The starting design is a 66-residue helical minibinder, and its target is a bacterial YdhG-like domain-containing protein.

The target sequence is: MQYDANSPEAYMEMIPEDRKAAMSRLRDTFLQHLPKGFEEGMSYGMIGYVVPHSIYPDGYHCNPKQALPFISIASQKNFIALYHMGIYADPALLNWFQTEYAIRVPVKLDMGKSCIRFKKTEHIPFDLLAELAGKMRVEDWIQLYEKNYKR

The starting binder is: DEYPFDLKDVYPELMNIMMFRGIDPEEIAKEVDIEELLEKIRKLAKSPDELEKIIEEFLDEIEKNR

Here is the predicted structure of the unmutated complex.
Amino acid sequence: MQYDANSPEAYMEMIPEDRKAAMSRLRDTFLQHLPKGFEEGMSYGMIGYVVPHSIYPDGYHCNPKQALPFISIASQKNFIALYHMGIYADPALLNWFQTEYAIRVPVKLDMGKSCIRFKKTEHIPFDLLAELAGKMRVEDWIQLYEKNYKR
Amino acid sequence: DEYPFDLKDVYPELMNIMMFRGIDPEEIAKEVDIEELLEKIRKLAKSPDELEKIIEEFLDEIEKNR
Repeated sequence: MQYDANSPEAYMEMIPEDRKAAMSRLRDTFLQHLPKGFEEGMSYGMIGYVVPHSIYPDGYHCNPKQALPFISIASQKNFIALYHMGIYADPALLNWFQTEYAIRVPVKLDMGKSCIRFKKTEHIPFDLLAELAGKMRVEDWIQLYEKNYKR
Repeated sequence: DEYPFDLKDVYPELMNIMMFRGIDPEEIAKEVDIEELLEKIRKLAKSPDELEKIIEEFLDEIEKNR
């Protein structure tokens, strides 16, 4: 959901109590396993992970005042959403994630056109998501973004 | 009375799909009232997959008129 929150901490205070543990663990997973250079913040009322302007001064080409987005997470009404812009533009990474998910998780992957959905928090594959977080360095994301999203 | 999505569920989905498609939200706001668009999408979508489909259909239509 979009919340009127100015920080990830404020966002965590506003979400339903039964979502707090899973969302907190997702935050910890990305904070611990994203390569150096990504920063946590707020994006469109969600918790986001971005490439800061100190590293990529151009920012997001549609709104240059916004840092280049990479990942967002949200507590939606009926599921937790993970928006990973890199996986949708990298077929090898997508295939790896889908293959590993099918091996490790007892339910089918619920992956839409823009997000991965977790309807039951006990099925969130935090170890697999930690591996996913480490797969794309800041420099790799910038190259993929410029090739596939910019223009 | 109760739709499966609130406006606050639809907004992140719309913004992320625009981002994935490289669509500037300010350019869309010149063509449509974003609040009205969110409400139309909210009333039509009955599942997460349908939400994505309906958003893409509205964005396709808006882009054709540009």

The binder's opening loop runs along target K77 and N78. Its first helix lies across the target's N-terminus and a patch formed by Y44, M46, Y83, M85 and Y88, while its fourth helix meets target F79, G112 to S114, and R117. All structures and effects described here are a structural model's predictions, plausible but unverified. Each step mutates the working design, meaning the best binder so far, and is compared with it.

Binder E2, in the opening loop, has no lasting contact with the target. Is a colleague right to expect weaker binding from E2D? No, predicted binding is comparable. The shorter acid finds no partner either, and the working design stays as it is.

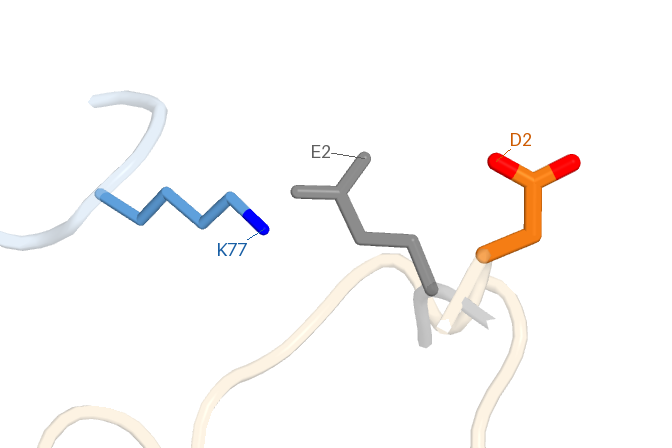
E2D near target K77, with the old side chain gray, the new one orange and target residues blue. Dashes in these pictures mark polar contacts in a single prediction; only those that persist from model to model count as bonds in the text.

Binder P12, in the first helix, rests against target M1, Q2 and M46. How does P12Q compare with the working design? It is predicted to bind far more tightly. Glutamine keeps the M46 contact and hydrogen-bonds to target Q76 and the G45 backbone. Its amide probably satisfies polar groups that proline cannot, and losing proline may also favor the helix. P12Q is carried forward.

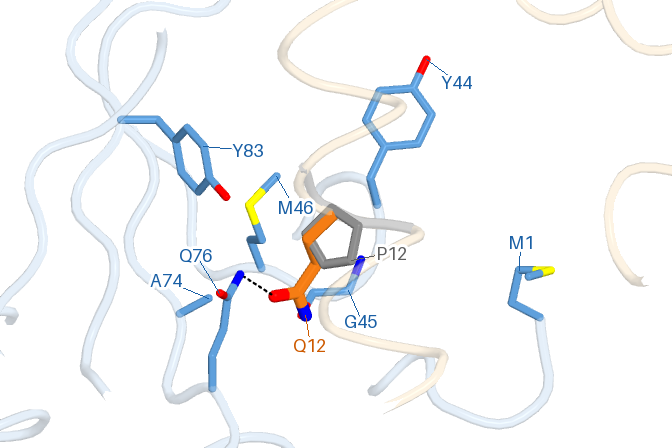
P12Q among target M1, G45, M46 and Q76.

Further along that helix, binder M19 touches target Y44, Y60 and P69, and its backbone hydrogen-bonds to Y60. Does M19F leave binding unchanged? No, predicted binding goes up. Phenylalanine still touches Y60 and P69, gives up Y44 and the hydrogen bond, and reaches target M85, W141, Y145 and Y149. A broad ring seems to fill this aromatic pocket better than a slender chain. M19F joins the working design.

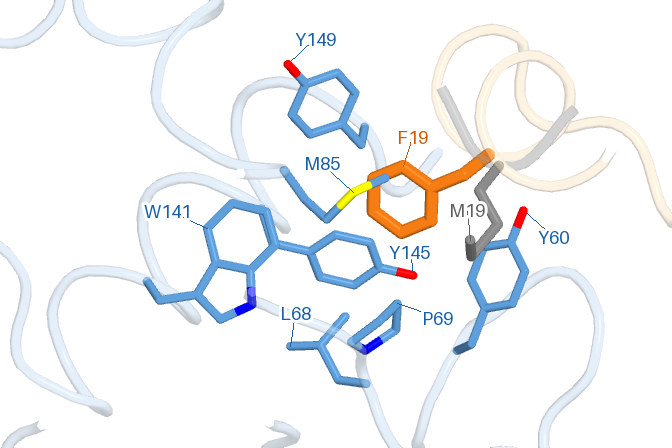
M19F with target Y60, P69, M85, W141, Y145 and Y149.

Binder D1 now holds target K77 through a salt bridge and a backbone hydrogen bond, while I17 in the first helix only grazes target S114. Is D1L/I17V a gain, a loss or neutral? A predicted loss. Neither new residue keeps a steady contact. Removing the acid beside K77 is a plausible cause, though the mutations are not separated and binder D6 picks up a salt bridge to that lysine. The pair is dropped.

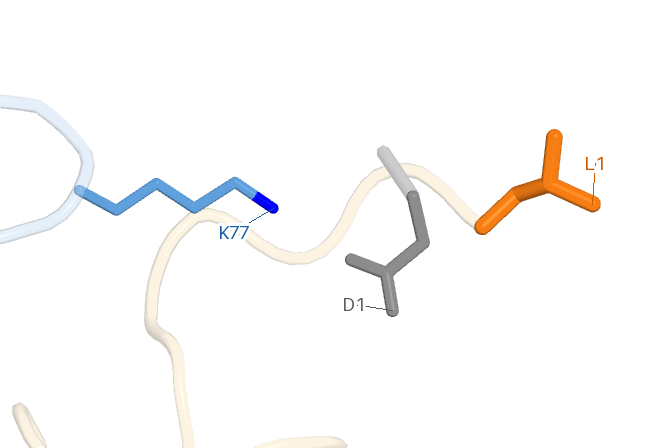
D1L beside target K77.

Binder E13, in the first helix, hydrogen-bonds to target Y83 and S114, and P48, in the fourth, leans on target F79 and R117. Does E13N/P48A do anything to binding at all? Not really, the prediction is neutral. Asparagine keeps the Y83 bond and alanine keeps proline's neighbors, which suggests that the bond to S114 is dispensable. Neither is kept.

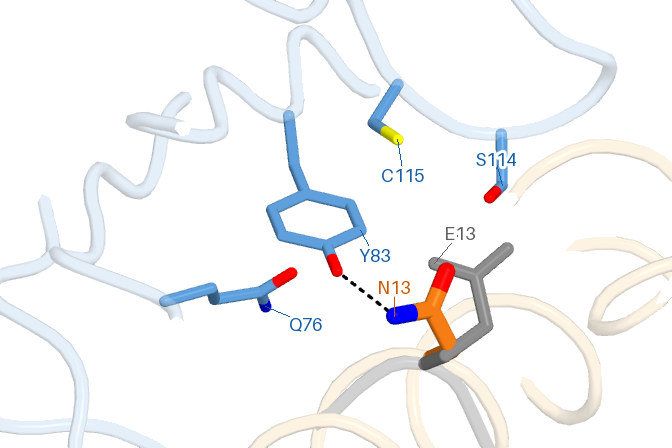
E13N with target Q76, Y83, S114 and C115.

Binder L7, at the start of the first helix, has no steady partner. What is the predicted effect of L7F? Neutral. The ring reaches target M1 and Y3, but contact with the tip of a chain may be too loose to matter. L7 stays.

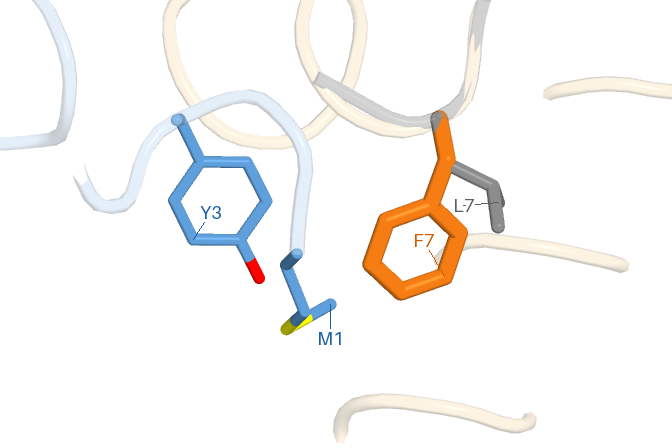
L7F beside target M1 and Y3.

Binder F19 sits among target Y60, P69, M85, W141, Y145 and Y149. Would a colleague be right that F19V binds more poorly? Yes, far more poorly in the model. Valine touches target Y44, Y60 and M85 but loses P69 and the deeper aromatics. It probably leaves the pocket underfilled, and its branched side chain suits a helix less well. F19 stays.

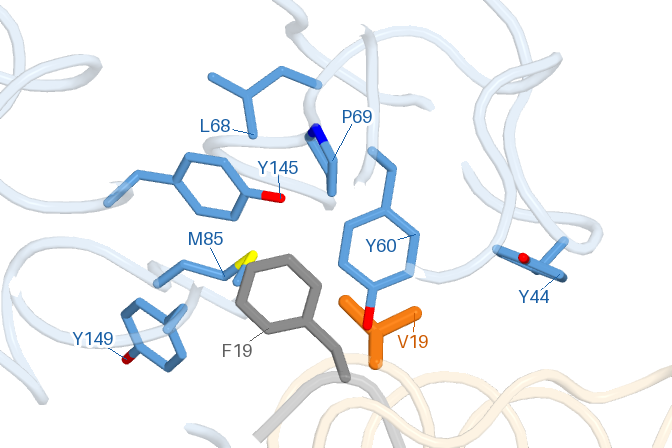
F19V with target Y44, Y60, P69, M85, Y145 and Y149.

In the first helix, binder Y11 lies against target Y3 and Y44, while Q12 touches M46 and hydrogen-bonds to G45 and Q76. How does Y11M/Q12L fare? It is expected to bind far more weakly. Methionine has no steady contact, and leucine retains only M46. Aromatic packing and hydrogen bonds disappear together, so the blame cannot be divided. Both mutations are discarded.

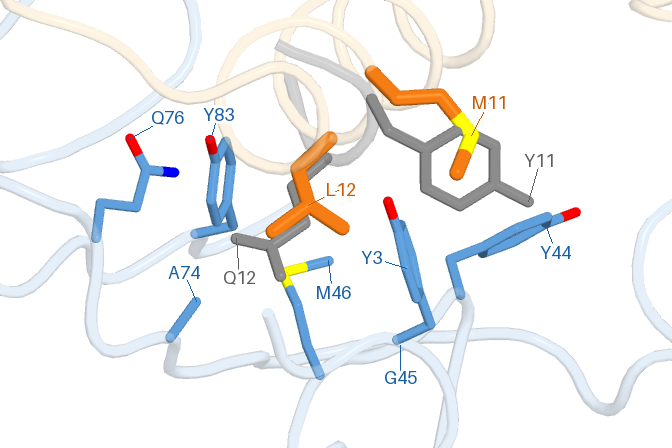
Y11M/Q12L with target Y3, Y44, G45, M46 and Q76.

Binder Q12 still bonds to target G45 and Q76, and I23, in the loop after the first helix, skims target Y60 and C62. Does Q12M/I23L leave binding where it is? No, predicted binding goes down. Methionine touches target M46, A74 and Q76 without hydrogen bonds, and binder K8 loses its bond to the target's S75 backbone. Leucine sits much as isoleucine does, so the missing amide is the likelier cause. The pair is set aside.

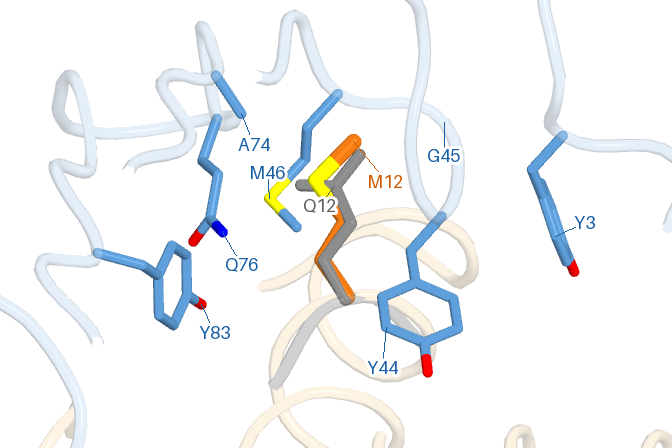
Q12M among target G45, M46, A74 and Q76.

Binder F5, in the opening loop, rests on target F79. Does F5D count as a gain, a loss or neutral? A large predicted loss. Aspartate finds no partner, the binder shifts, and binder D1 and Y3 lose their hold on target K77. The contact between the rings probably anchors the whole loop, so F5 remains.

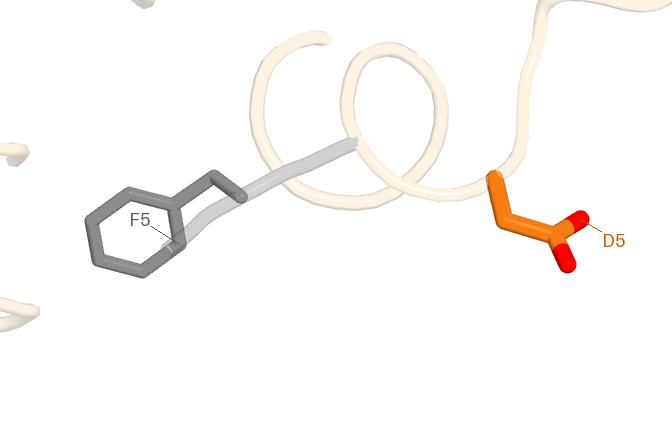
F5D, with the earlier binder overlaid on the variant's pose and no target residue near enough to draw.

At the end of the first helix, binder F20 touches target M85, Y88, S114 and Y149, and G22 in the following loop just brushes target C62. Does F20L/G22N make any difference? Yes, it strengthens predicted binding. Leucine keeps the same neighbors, asparagine hydrogen-bonds to target H61 and the Y149 backbone, and binder F19 now also reaches target L68. The new bonds may secure this end of the helix, or the smaller leucine may let it settle, but neither mutation is tested alone. Both enter the working design.

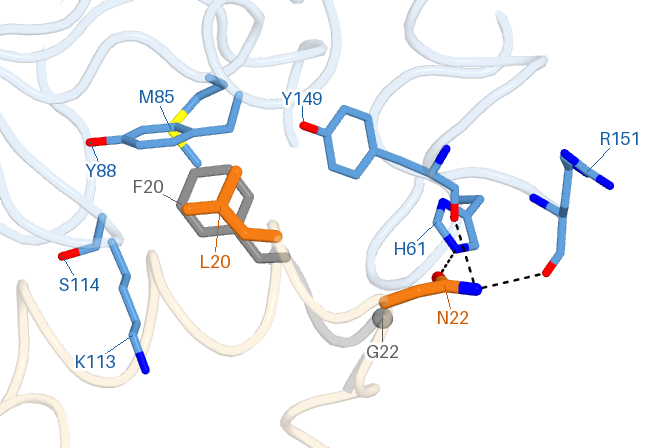
F20L/G22N with target H61, M85, Y88, S114 and Y149.

Binder D9, in the first helix, touches target Q76 and hydrogen-bonds to the K77 backbone. What does the model predict for D9E? Neutral. Glutamate makes the same contacts, so either length of acid appears to fit. D9 is retained.

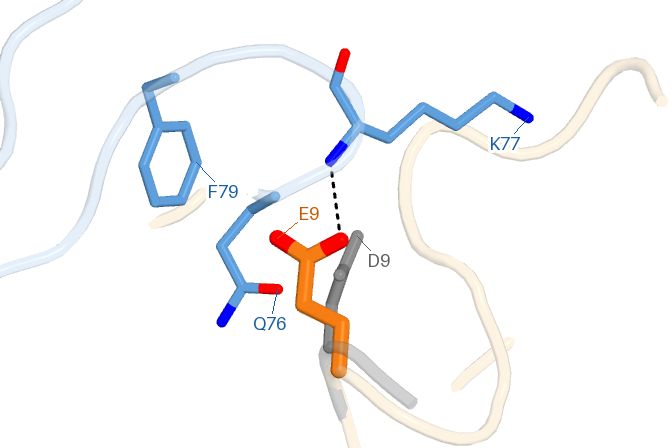
D9E with target Q76, K77 and F79.

Binder E13 hydrogen-bonds to target Y83 and S114. Should we believe a colleague who says E13D weakens binding? No, computed binding is comparable. Aspartate keeps Y83 and loses S114, as asparagine does, again suggesting that the S114 bond adds little. The mutation is not adopted.

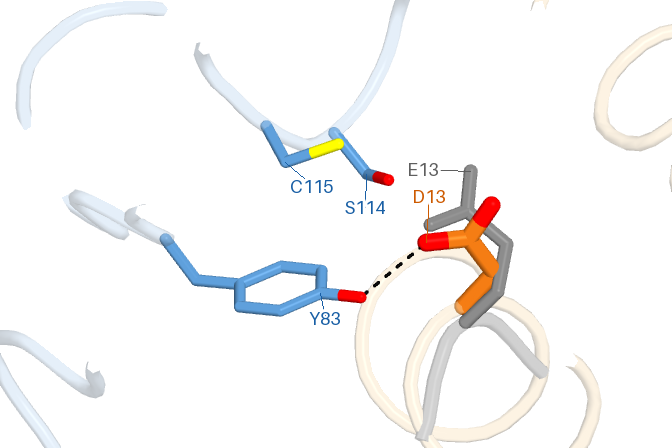
E13D with target Y83, S114 and C115.

Binder D49, in the fourth helix, forms a salt bridge with target R117, and E13 still bonds to target Y83 and S114. How does E13D/D49E compare? It is predicted to bind much as the working design does. Aspartate again holds only Y83. E49 keeps the bridge but lies near the like-charged target D110, and binder E52 loses its bonds to S114. The surviving bridge may be enough, and the working design is unchanged.

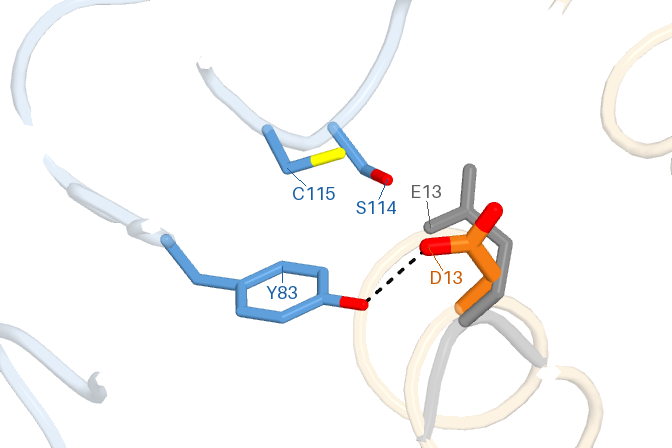
The E13D mutation of E13D/D49E, with target Y83, S114 and C115.

Binder N16, midway along the first helix, touches target Y83 and M85. Does N16M leave binding unchanged? Yes, according to the prediction. Methionine additionally reaches target Y44 and M46, and the contacts do not explain why this brings no benefit. N16 stays.

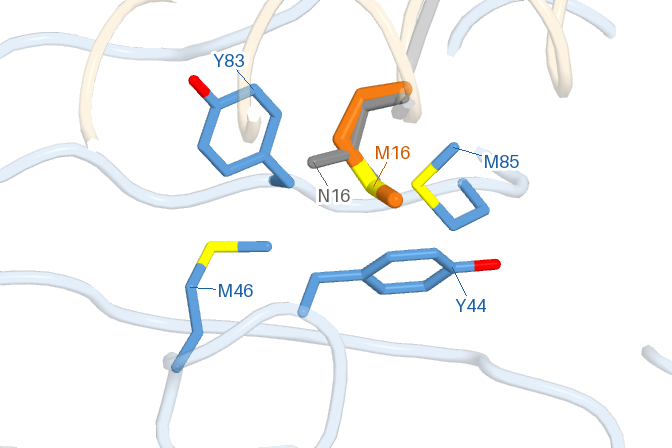
N16M among target Y44, M46, Y83 and M85.

Binder K8, early in the first helix, touches target Y3 and hydrogen-bonds to the S75 backbone, while N16 lies on target Y83 and M85. Is K8Q/N16M a gain, a loss or neutral? Neutral in the model. Glutamine instead touches target Q2 and bonds to the target's Y3 backbone, and methionine sits as before. Since N16M alone is also neutral, position 8 seems able to swap partners cheaply. Neither is carried forward.

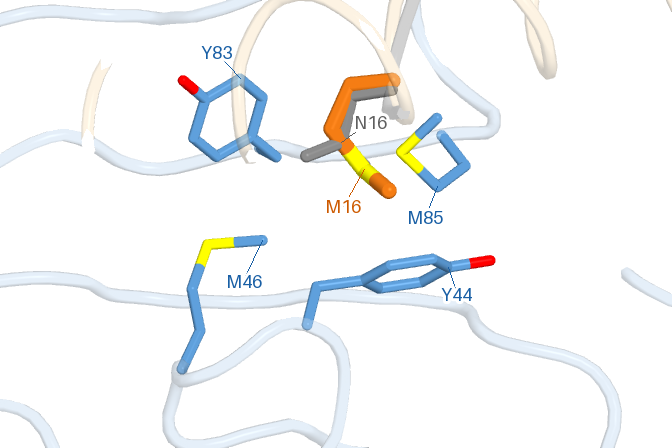
The N16M mutation of K8Q/N16M, with target Y44, M46, Y83 and M85.

Binder Q12 now hydrogen-bonds to target Q76 and the backbones of Y44 and G45, besides touching M46. Does Q12V affect binding at all? Yes, it weakens predicted binding. Valine touches target M46 and Y83 but cannot make those bonds. This single mutation supports what the leucine and methionine variants suggest, that nonpolar contact here is no substitute for the amide. Q12 stays.

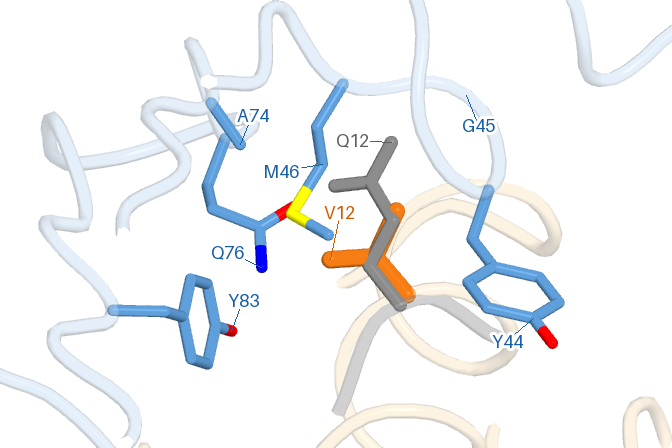
Q12V with target Y44, G45, M46, Q76 and Y83.

Binder I17 makes only glancing contact with target S114. What verdict describes the predicted effect of I17M? Neutral. Methionine is just as peripheral, which probably explains the indifference, and binder E52 loses its bonds to S114 at no evident cost. I17 is kept.

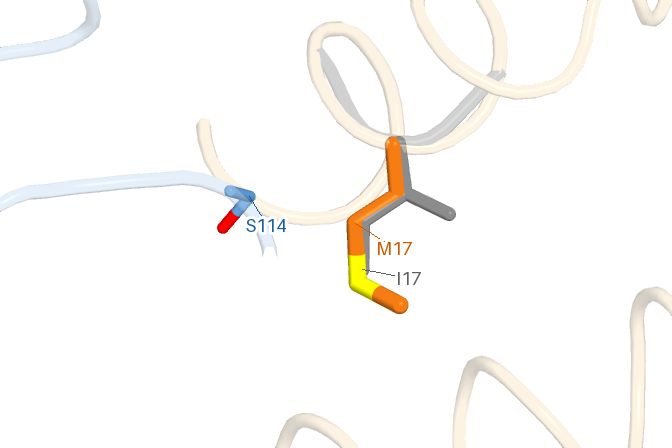
I17M beside target S114.

Binder E13 bonds to target Y83 and S114. E52, in the fourth helix, lies against target G112 and K113, hydrogen-bonds to K113 and S114, and forms a salt bridge with R117. Is a colleague right to suspect that E13H/E52V binds more poorly? Yes, the prediction is far worse. The model cannot place this variant reliably, so its contacts are unknown. Position 13 tolerates smaller polar residues, which points toward the loss of E52, but the bulkier histidine could also be responsible. The pair is rejected.

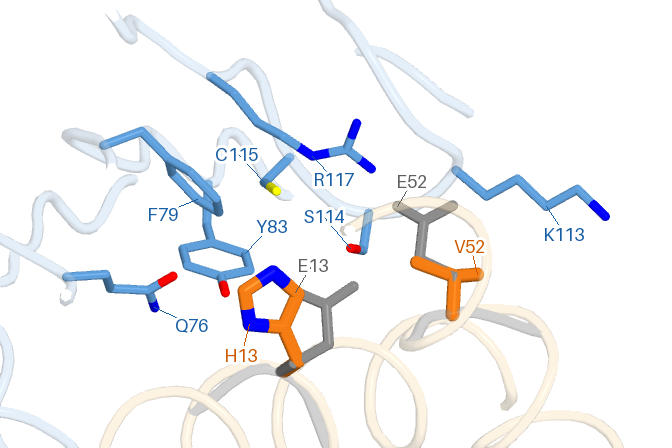
E13H/E52V overlaid on the earlier design's pose, with target Y83, K113, S114 and R117.

The best design overall carries P12Q/M19F/F20L/G22N. It has a confidently modelled interface and is predicted to bind far better than the starting design.

Its sequence is: DEYPFDLKDVYQELMNIMFLRNIDPEEIAKEVDIEELLEKIRKLAKSPDELEKIIEEFLDEIEKNR

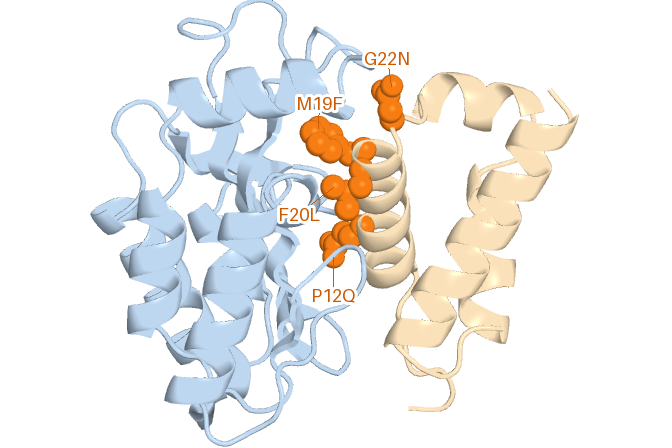
The final complex, with the target pale blue, the binder pale orange and side chains that differ from the start as orange spheres.

What does this target want from a binder? The predictions favor glutamine at binder position 12, bonding to target Q76 and the Y44 and G45 backbones, and a large aromatic at 19, filling the pocket lined by target Y60, W141, Y145 and Y149. They also favor an aromatic at binder position 5 against target F79. With evidence only from paired mutations, they support leucine at 20 together with asparagine at 22, tyrosine at 11, an acid at 1 near target K77, and glutamate at 52 facing target R117.

Binder positions 2, 7, 8, 9, 13, 16, 17, 48 and 49 tolerate some substitution, but the extra contacts gained at 7 and 16 bring no predicted benefit. The predictions argue against a nonpolar residue at 12, a small one at 19, an acid at 5, and giving up the acids at 13 and 52 together.